Interviewer: A phenylalanine sits in a short loop between two helices of our target, the flagellar FliJ protein of Duganella sacchari. The target sequence is: MSGADLRGFRYALAPLLERQRWQLEAQQRQLAVQQQAIARDAAHQRALEQRYRAFGEASGRELTAGFDLARHQRHLAYLAQLRGEILGVAAELEFKREQEREQRVLCQQLQCKLDLLEQHREQAAADYGQQQASRIASEMDREWMARRVWHAQTEPQA

The starting minibinder, 85 residues long, is: MSPAEEAIEEIYEVMLAPLPKVLSQRRLDRRERIALFSLYLATIRKAARRGGIDSSGYEEEFLRFLRRFDPEVVEAVKELARRLE

Here is the predicted structure of the unmutated complex.
Amino acid sequence: MSGADLRGFRYALAPLLERQRWQLEAQQRQLAVQQQAIARDAAHQRALEQRYRAFGEASGRELTAGFDLARHQRHLAYLAQLRGEILGVAAELEFKREQEREQRVLCQQLQCKLDLLEQHREQAAADYGQQQASRIASEMDREWMARRVWHAQTEPQA
Amino acid sequence: MSPAEEAIEEIYEVMLAPLPKVLSQRRLDRRERIALFSLYLATIRKAARRGGIDSSGYEEEFLRFLRRFDPEVVEAVKELARRLE
């Protein structure tokens, strides 16, 4: 379209656009922190579950081999305690995942608003470019006419 | 399923999974069988109390298994488990 001369273009909503960028970046940082916390808690939960399963299997093997009920009773008490810890971690993790889902929705909303503002800015830049091309063409016409008048006034004769 | 119900399910699964192997691979006398089964029943009850949940379904399932497997010890198991709480 135009010669893509955008010198002098000033986007009227630039302060709003910059505020939306800041908001999105801030929310993305919060989301990343939350995702890291979730990853750490999930790894901890998996480690506890593996420990629970491994200890239960070992306890069963010991009972088969030696049939020490006093020891097995202590093993069952520990398994019950460990399961309680696993369930507590799982509940905490589910709470964090719900928070993370909400943060993702907010990021998506902010991204959509930013995309719309970027599209609006692109259109404003295109409109400005067309306006500049029209103004330059008009100035060239006036200079051409002024040159013709000057030549007619200064041409001799005859 | 609540966290308490999940805890009972896992204890039930983990505890009871080795029973067929133990009972088939090691010959237990009557006293040993009563002690083992009583410990499991008491553990189910204790876990339910900690979770604030009704254990009666899990207890009945365990007792149903016990009635099929070793009916002669059922009443002694119930009595001893009550004392192990």
């Amino acid at each position: 379209m135009s010669g893509a001369d955008l010198r002098g273009f000033r986007y009227a909503l630039a302060p709003l656009l910059e505020r939306q960028r800041w908001q999105l970046e801030a929310q993305q940082r919060q989301l990343a922190v939350q995702q890291q916390a979730i990853a750490r808690d999930a790894a901890h939960q998996r480690a506890l579950e593996q420990r629970y399963r491994a200890f239960g299997e070992a306890s069963g093997r010991e009972l088969t081999a030696g049939f020490d009920l006093a020891r097995h009773q202590r093993h069952l008490a520990y398994l019950a305690q460990l399961r309680g810890e696993i369930l507590g971690v799982a509940a905490e993790l589910e709470f964090k995942r719900e928070q993370e889902r909400e943060q993702r929705v907010l990021c998506q909303q902010l991204q959509c608003k930013l995309d719309l503002l970027e599209q609006h800015r692109e259109q404003a830049a295109a409109d400005y470019g067309q306006q500049q091309a029209s103004r330059i063409a008009s100035e060239m016409d006036r200079e051409w006419m002024a040159r013709r008048v000057w030549h007619a006034q200064t041409e001799p004769q005859a | 399923m609540s966290p308490a119900e999940e805890a009972i399910e896992e204890i039930y699964e983990v505890m009871l999974a080795p029973l067929p192997k133990v009972l088939s691979q090691r010959r237990l006398d009557r006293r040993e069988r009563i002690a083992l089964f009583s410990l499991y029943l008491a553990t189910i009850r204790k876990a339910a109390r900690r979770g604030g949940i009704d254990s009666s379904g899990y207890e009945e399932e365990f007792l149903r298994f016990l009635r099929r497997f070793d009916p002669e010890v059922v009443e002694a198991v119930k009595e001893l488990a009550r004392r192990l709480e």

How should I read what you tell me about them?

Designer: Every structure and every verdict on binding here is computed rather than measured. Each mutant is made from the running best and compared with it. At first that is the starting design, which the prediction cannot place reliably on the target.

Interviewer: Should I expect the binder changes Glu10→Tyr, Arg26→Leu and Leu39→Gln to boost binding?

Designer: No, expect a decline. Charges disappear from the binder's first helix and the loop after it, while position 39 in the second helix turns polar. Neither version has a dependable placement, so contacts cannot tell us which change hurts.

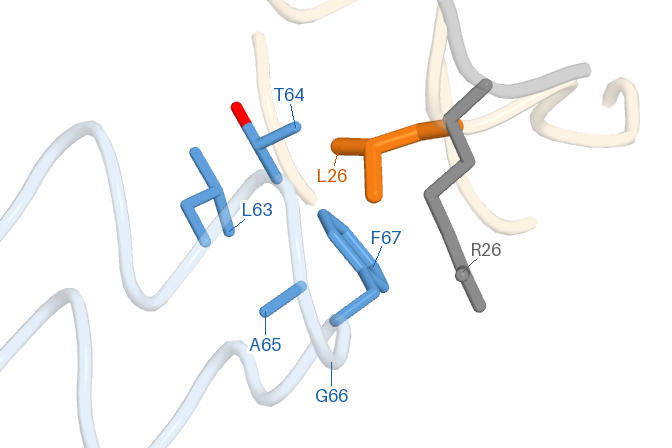
Binder Arg26→Leu is shown near target Leu63, Thr64 and Phe67, with the old side chain gray, the new one orange and target residues blue. In every panel, a dashed line is a polar contact in that particular model; a bond that most other predictions lack is treated as absent in the text.

Interviewer: Good or bad for binding: Glu6→Pro, Ile11→Leu and Leu39→Tyr?

Designer: Bad, by the prediction. Proline lacks the backbone hydrogen that a helix uses for bonding, so it might unsettle the first helix. That is only a guess, since it arrives with a reshaped side chain in that helix and a new ring in the second, and the binder's position stays uncertain.

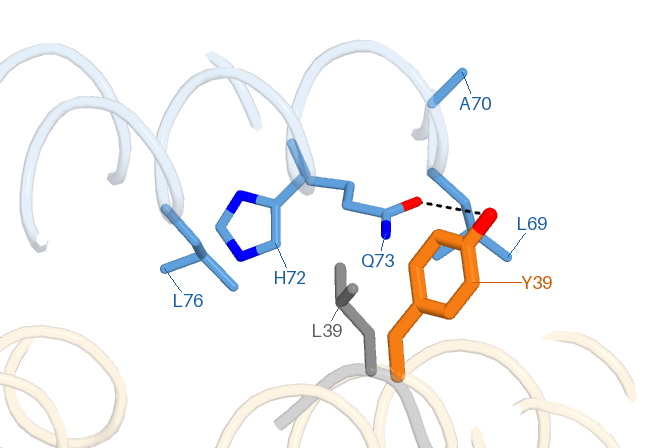
Binder Leu39→Tyr is shown with target Leu69, His72, Gln73 and Leu76.

Interviewer: Could you say whether after Leu36→Ile the binder attaches better than before?

Designer: No, it is predicted to attach less well. This second-helix residue stays hydrophobic, but its branch moves next to the backbone, which helices generally tolerate less readily. There are no trustworthy contacts to check that idea against.

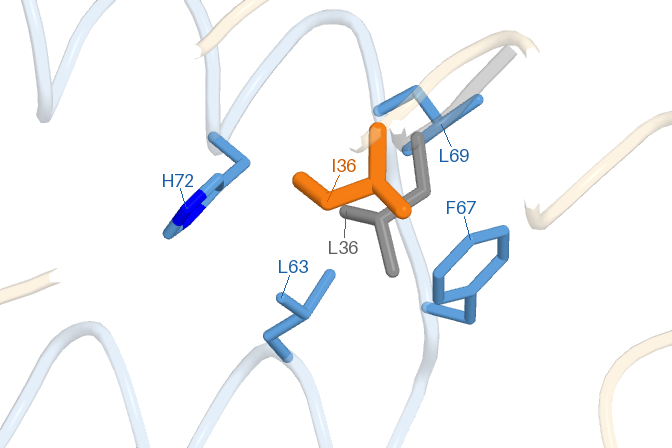
Binder Leu36→Ile is shown with target Leu63, Phe67, Leu69 and His72.

Interviewer: Should I expect a boost from Gln25→Arg, Leu36→Trp and Arg50→Lys?

Designer: No, a decline is likely. The end of the first helix gains a positive charge, while the second helix takes a bulky ring and swaps one basic residue for another. The binder still has no settled place, and the effects cannot be separated.

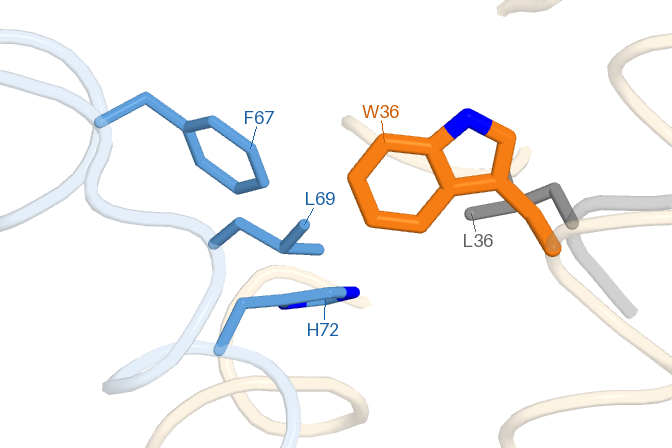
Binder Leu36→Trp is shown near target Phe67, Leu69 and His72, with the old binder laid onto the new pose.

Interviewer: Is Leu39→Gln on its own good or bad for binding?

Designer: Bad, as modelled. A hydrophobic side chain on the second helix becomes a polar amide of similar size. Leucine's nonpolar surface may be useful there, though no reliable interface shows how.

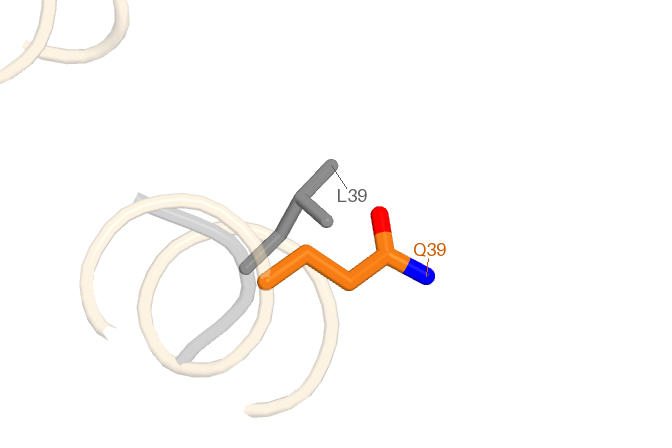
Binder Leu39→Gln is shown with the old binder laid onto the new pose and no target residue close enough to draw.

Interviewer: After Arg26→Lys, does the binder attach better?

Designer: No, it is expected to attach less well. The binder's loop keeps its positive charge but loses arginine's flat, hydrogen-bonding guanidinium group. I infer that charge alone is not enough here, although the docking is too uncertain to say more.

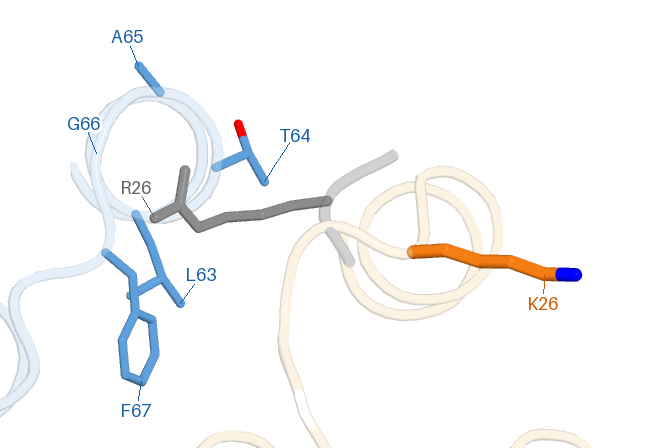
Binder Arg26→Lys is shown beside target Thr64, Ala65 and Phe67.

Interviewer: Should I expect Val22→Phe, Glu32→Gln and Arg50→Glu to boost binding?

Designer: No, expect about the same. The first helix gains a ring, and the second has one charge neutralized and another reversed. With the placement unresolved, these could be harmless individually or could cancel out. None is kept.

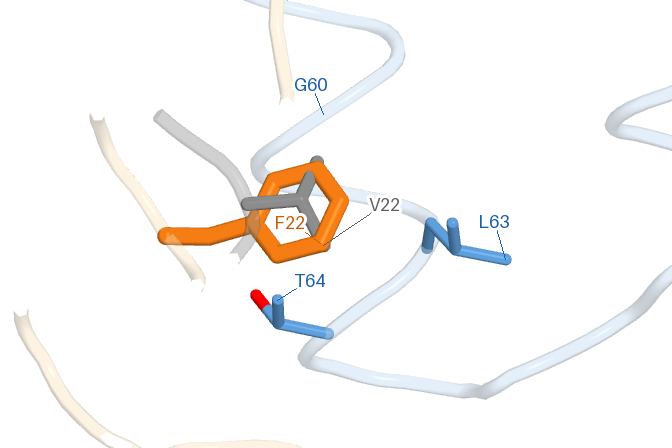
Binder Val22→Phe is shown near target Gly60, Leu63 and Thr64, with the old binder laid onto the new pose.

Interviewer: Good or bad for binding: Gln25→Leu, Leu39→His and Thr43→Phe?

Designer: Bad, the prediction says. Each of the first two helices trades a polar residue for a hydrophobic one, and position 39 again loses its leucine. That loss may contribute, but there is no credible binding arrangement from which to assign blame.

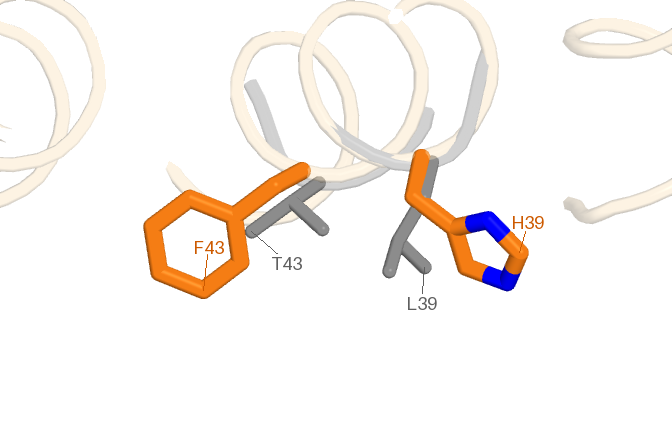
Binder Leu39→His and Thr43→Phe are shown with the old binder laid onto the new pose and no target residue near enough to draw.

Interviewer: Could you say whether the binder attaches better after Tyr40→His?

Designer: No, its predicted attachment is weaker. A large aromatic side chain on the second helix becomes a smaller, more polar one. Neither design docks convincingly, so contacts offer no explanation.

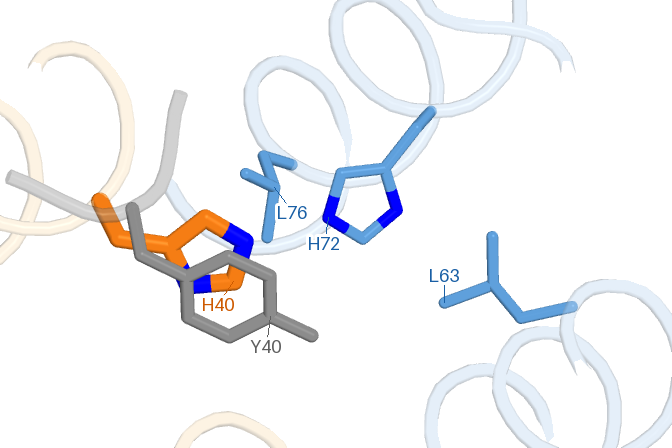
Binder Tyr40→His is shown with target Leu63, His72 and Leu76.

Interviewer: Should I expect Leu36→Gln to boost binding?

Designer: No, expect a decline. The placement remains doubtful, but polar glutamine and hydrophobic isoleucine both fall short as single changes at this second-helix position. That suggests leucine's shape matters, beyond its being greasy.

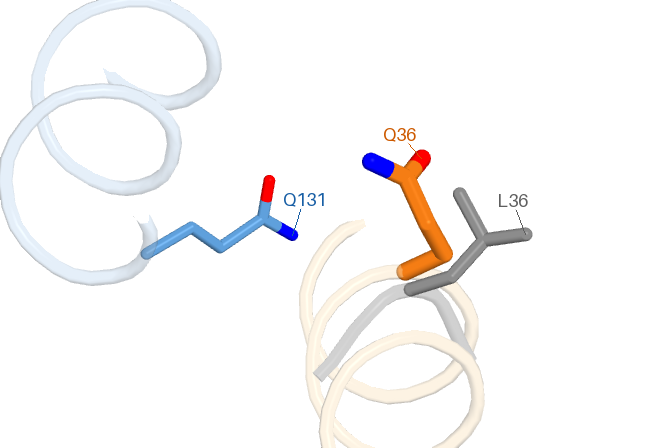
Binder Leu36→Gln is shown near target Gln131, with the old binder laid onto the new pose.

Interviewer: Good or bad for binding: Pro3→Lys?

Designer: Bad, as computed. Proline often suits the very start of a helix, where this one sits, so a flexible, positive lysine may start the first helix less well. No dependable contacts support or contradict that.

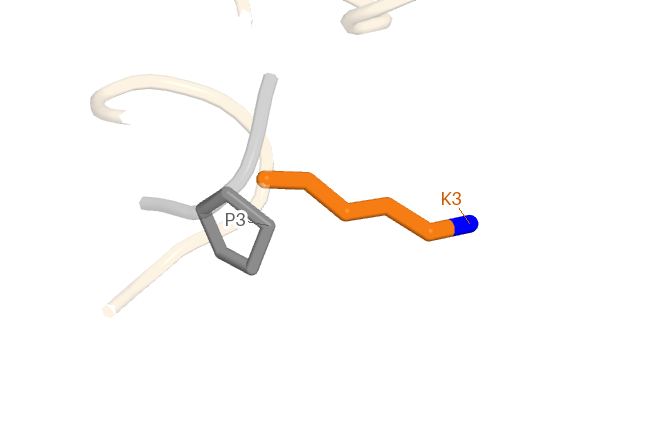
Binder Pro3→Lys is shown with the old binder laid onto the new pose and no target residue within drawing range.

Interviewer: After Ile11→Leu alone, does the binder attach better than before?

Designer: Yes, it is predicted to attach better, and this mutant becomes the running best. The binder can now be placed, with its Leu11, in the first helix, just grazing target Tyr52. So light a contact hardly explains the gain; perhaps leucine favors the helix or lets it sit better. The same change appears in the unsuccessful mutant with Glu6→Pro and Leu39→Tyr, so companions can mask a useful change.

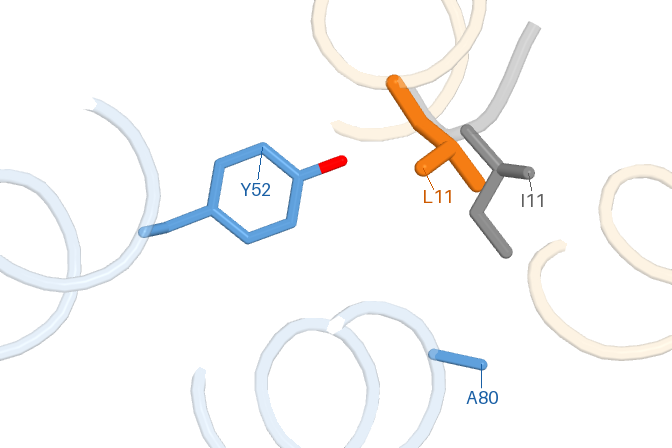
Binder Ile11→Leu is shown with target Tyr52 and Ala80.

Interviewer: Should I expect adding Glu32→Arg to boost binding?

Designer: Yes, a large boost is likely, and this is the new running best. Old and new side chains, on the second helix, both rest against target Phe67, the loop phenylalanine. A positive guanidinium generally suits an aromatic face better than a negative carboxylate does, which may be the reason.

The wider interface also shifts. Binder Pro3 now meets target Leu87, binder Val14 meets target Leu79, and binder Thr43 meets target Leu76. Meanwhile binder Arg26 and Leu39 lose their packing against target Phe67 and Leu69, respectively. Better seating along the target helix could be part of the gain.

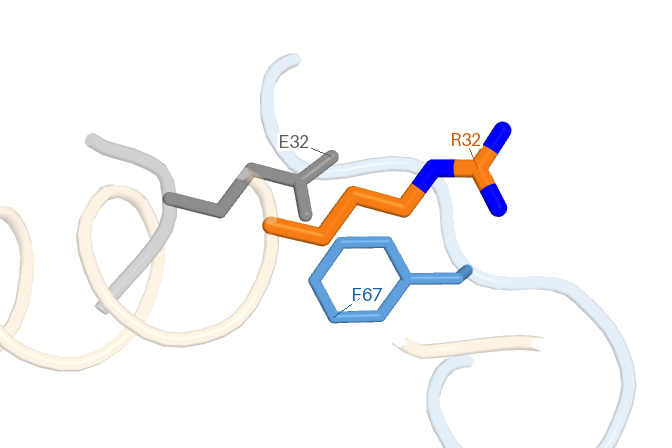
Binder Glu32→Arg is shown beside target Phe67.

Interviewer: Good or bad for binding: Lys21→Arg, Gln25→Lys and Tyr40→His?

Designer: Bad, according to the prediction. Binder positions 21 and 25, in the first helix, still lean on target Thr64. Binder His40, like the tyrosine, hydrogen-bonds to target His72 and lies against both it and target Leu76.

The differences are elsewhere. Binder Leu11 gains packing with target Leu79 and Ala80, and binder Glu10 exchanges its packing against target Tyr52 for a backbone hydrogen bond. Binder Pro3 and Ala7 come away from target Leu87 and Arg83, respectively. A looser start to the first helix may be the cost, but this mutant cannot pin that on one change.

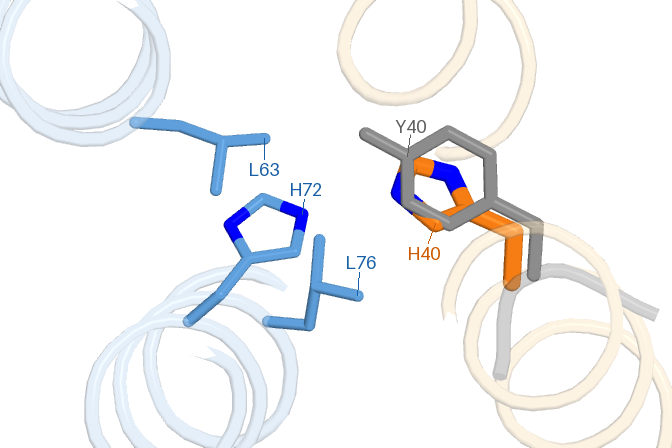
Binder Tyr40→His, one of this mutant's changes, is shown with target Leu63, His72 and Leu76.

Interviewer: Could you say whether the running best attaches better with only Tyr40→His added?

Designer: No, it is modelled to attach less well. Histidine keeps the hydrogen bond to target His72 but loses tyrosine's packing against target His72 and Leu76, plausibly because its ring is smaller. As in the previous mutant, binder Leu11 gains packing, Glu10 gains the backbone hydrogen bond, and Pro3 and Ala7 lose their contacts. Here binder Glu10 also loses its salt bridge to target Arg83, which may add to the cost.

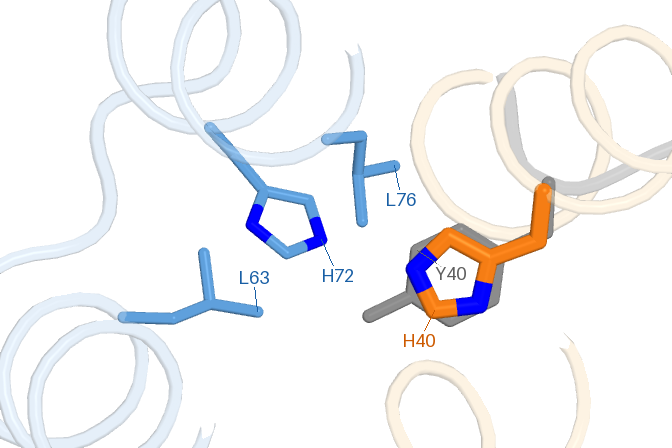
Binder Tyr40→His is shown as a single change near target Leu63, His72 and Leu76.

Interviewer: Should I expect Glu9→Arg, Glu10→Asp and Tyr40→His to boost binding?

Designer: Yes, a boost is likely, and all three are carried forward. In the first helix, binder Glu10 lies against target Tyr52 and Arg83 and forms a salt bridge with the latter. The shorter Asp10 gives up that packing but keeps the bridge, adds another to target Arg53, and hydrogen-bonds to target Tyr52. Binder position 9 has no consistent contact either way, and binder His40 retains tyrosine's hydrogen bond and packing.

Binder Ala7 takes over from Pro3 against target Leu87. Binder Leu11 gains target Leu79 and Ala80 while losing a backbone hydrogen bond with target Tyr52, and binder Val14 leaves target Gly56. Since histidine alone is predicted to hurt, Asp10 is the tempting explanation, but no mutant separates it from Arg9 or from the combination.

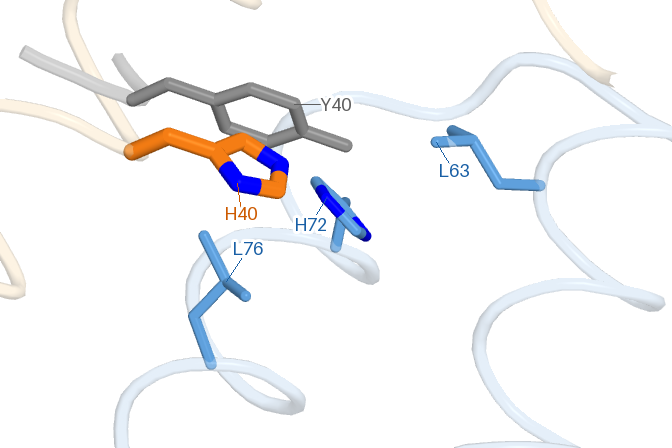
Binder Tyr40→His is shown in this combination with target Leu63, His72 and Leu76.

Interviewer: Which design is best overall?

Designer: That one, which is predicted to bind far better than the start. It carries Glu9→Arg, Glu10→Asp, Ile11→Leu, Glu32→Arg and Tyr40→His, and its sequence is: MSPAEEAIRDLYEVMLAPLPKVLSQRRLDRRRRIALFSLHLATIRKAARRGGIDSSGYEEEFLRFLRRFDPEVVEAVKELARRLE

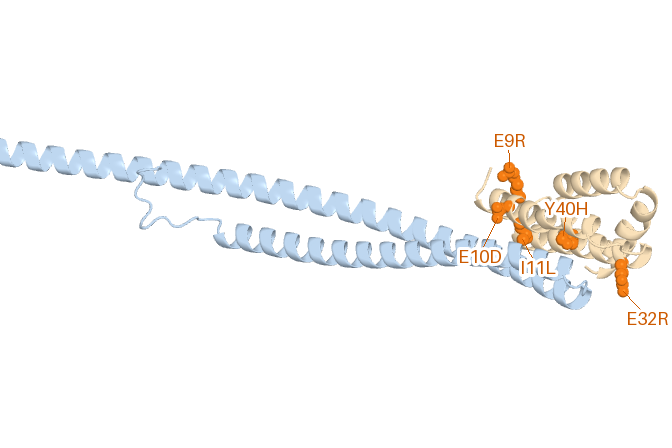
The whole final complex is shown with the target pale blue, the binder pale orange and the side chains that differ from the start as orange spheres.

Interviewer: What does this target want from a binder?

Designer: The predictions favor a largely hydrophobic middle with charged residues at either end. On the binder's first helix, that means a short acid at 10, facing target Tyr52, Arg53 and Arg83, and leucine at 11. Binder Ala7, Leu11, Val14 and Met15 together cover the target's strip of Leu76, Leu79, Ala80 and Leu87. Binder Pro18, Val22 and Gln25 continue along target Gly60, Leu63 and Thr64.

Around target Phe67, they favor arginine at binder position 32, supported by binder Leu28, Leu36 and Arg26. In the final complex, Arg26 touches that ring again and hydrogen-bonds to the target backbone at Thr64 and Ala65. Binder Leu39 lies against target Leu69 and Gln73, and binder Thr43 against target Leu76. Binder position 40 suits a ring that can hydrogen-bond to target His72.

They disfavor lysine at binder positions 3 or 26, isoleucine or glutamine at 36, and glutamine at 39, although those warnings come from designs with uncertain placement. They also argue against glutamate facing target Phe67, and against histidine at binder position 40 without the accompanying changes at 9 and 10.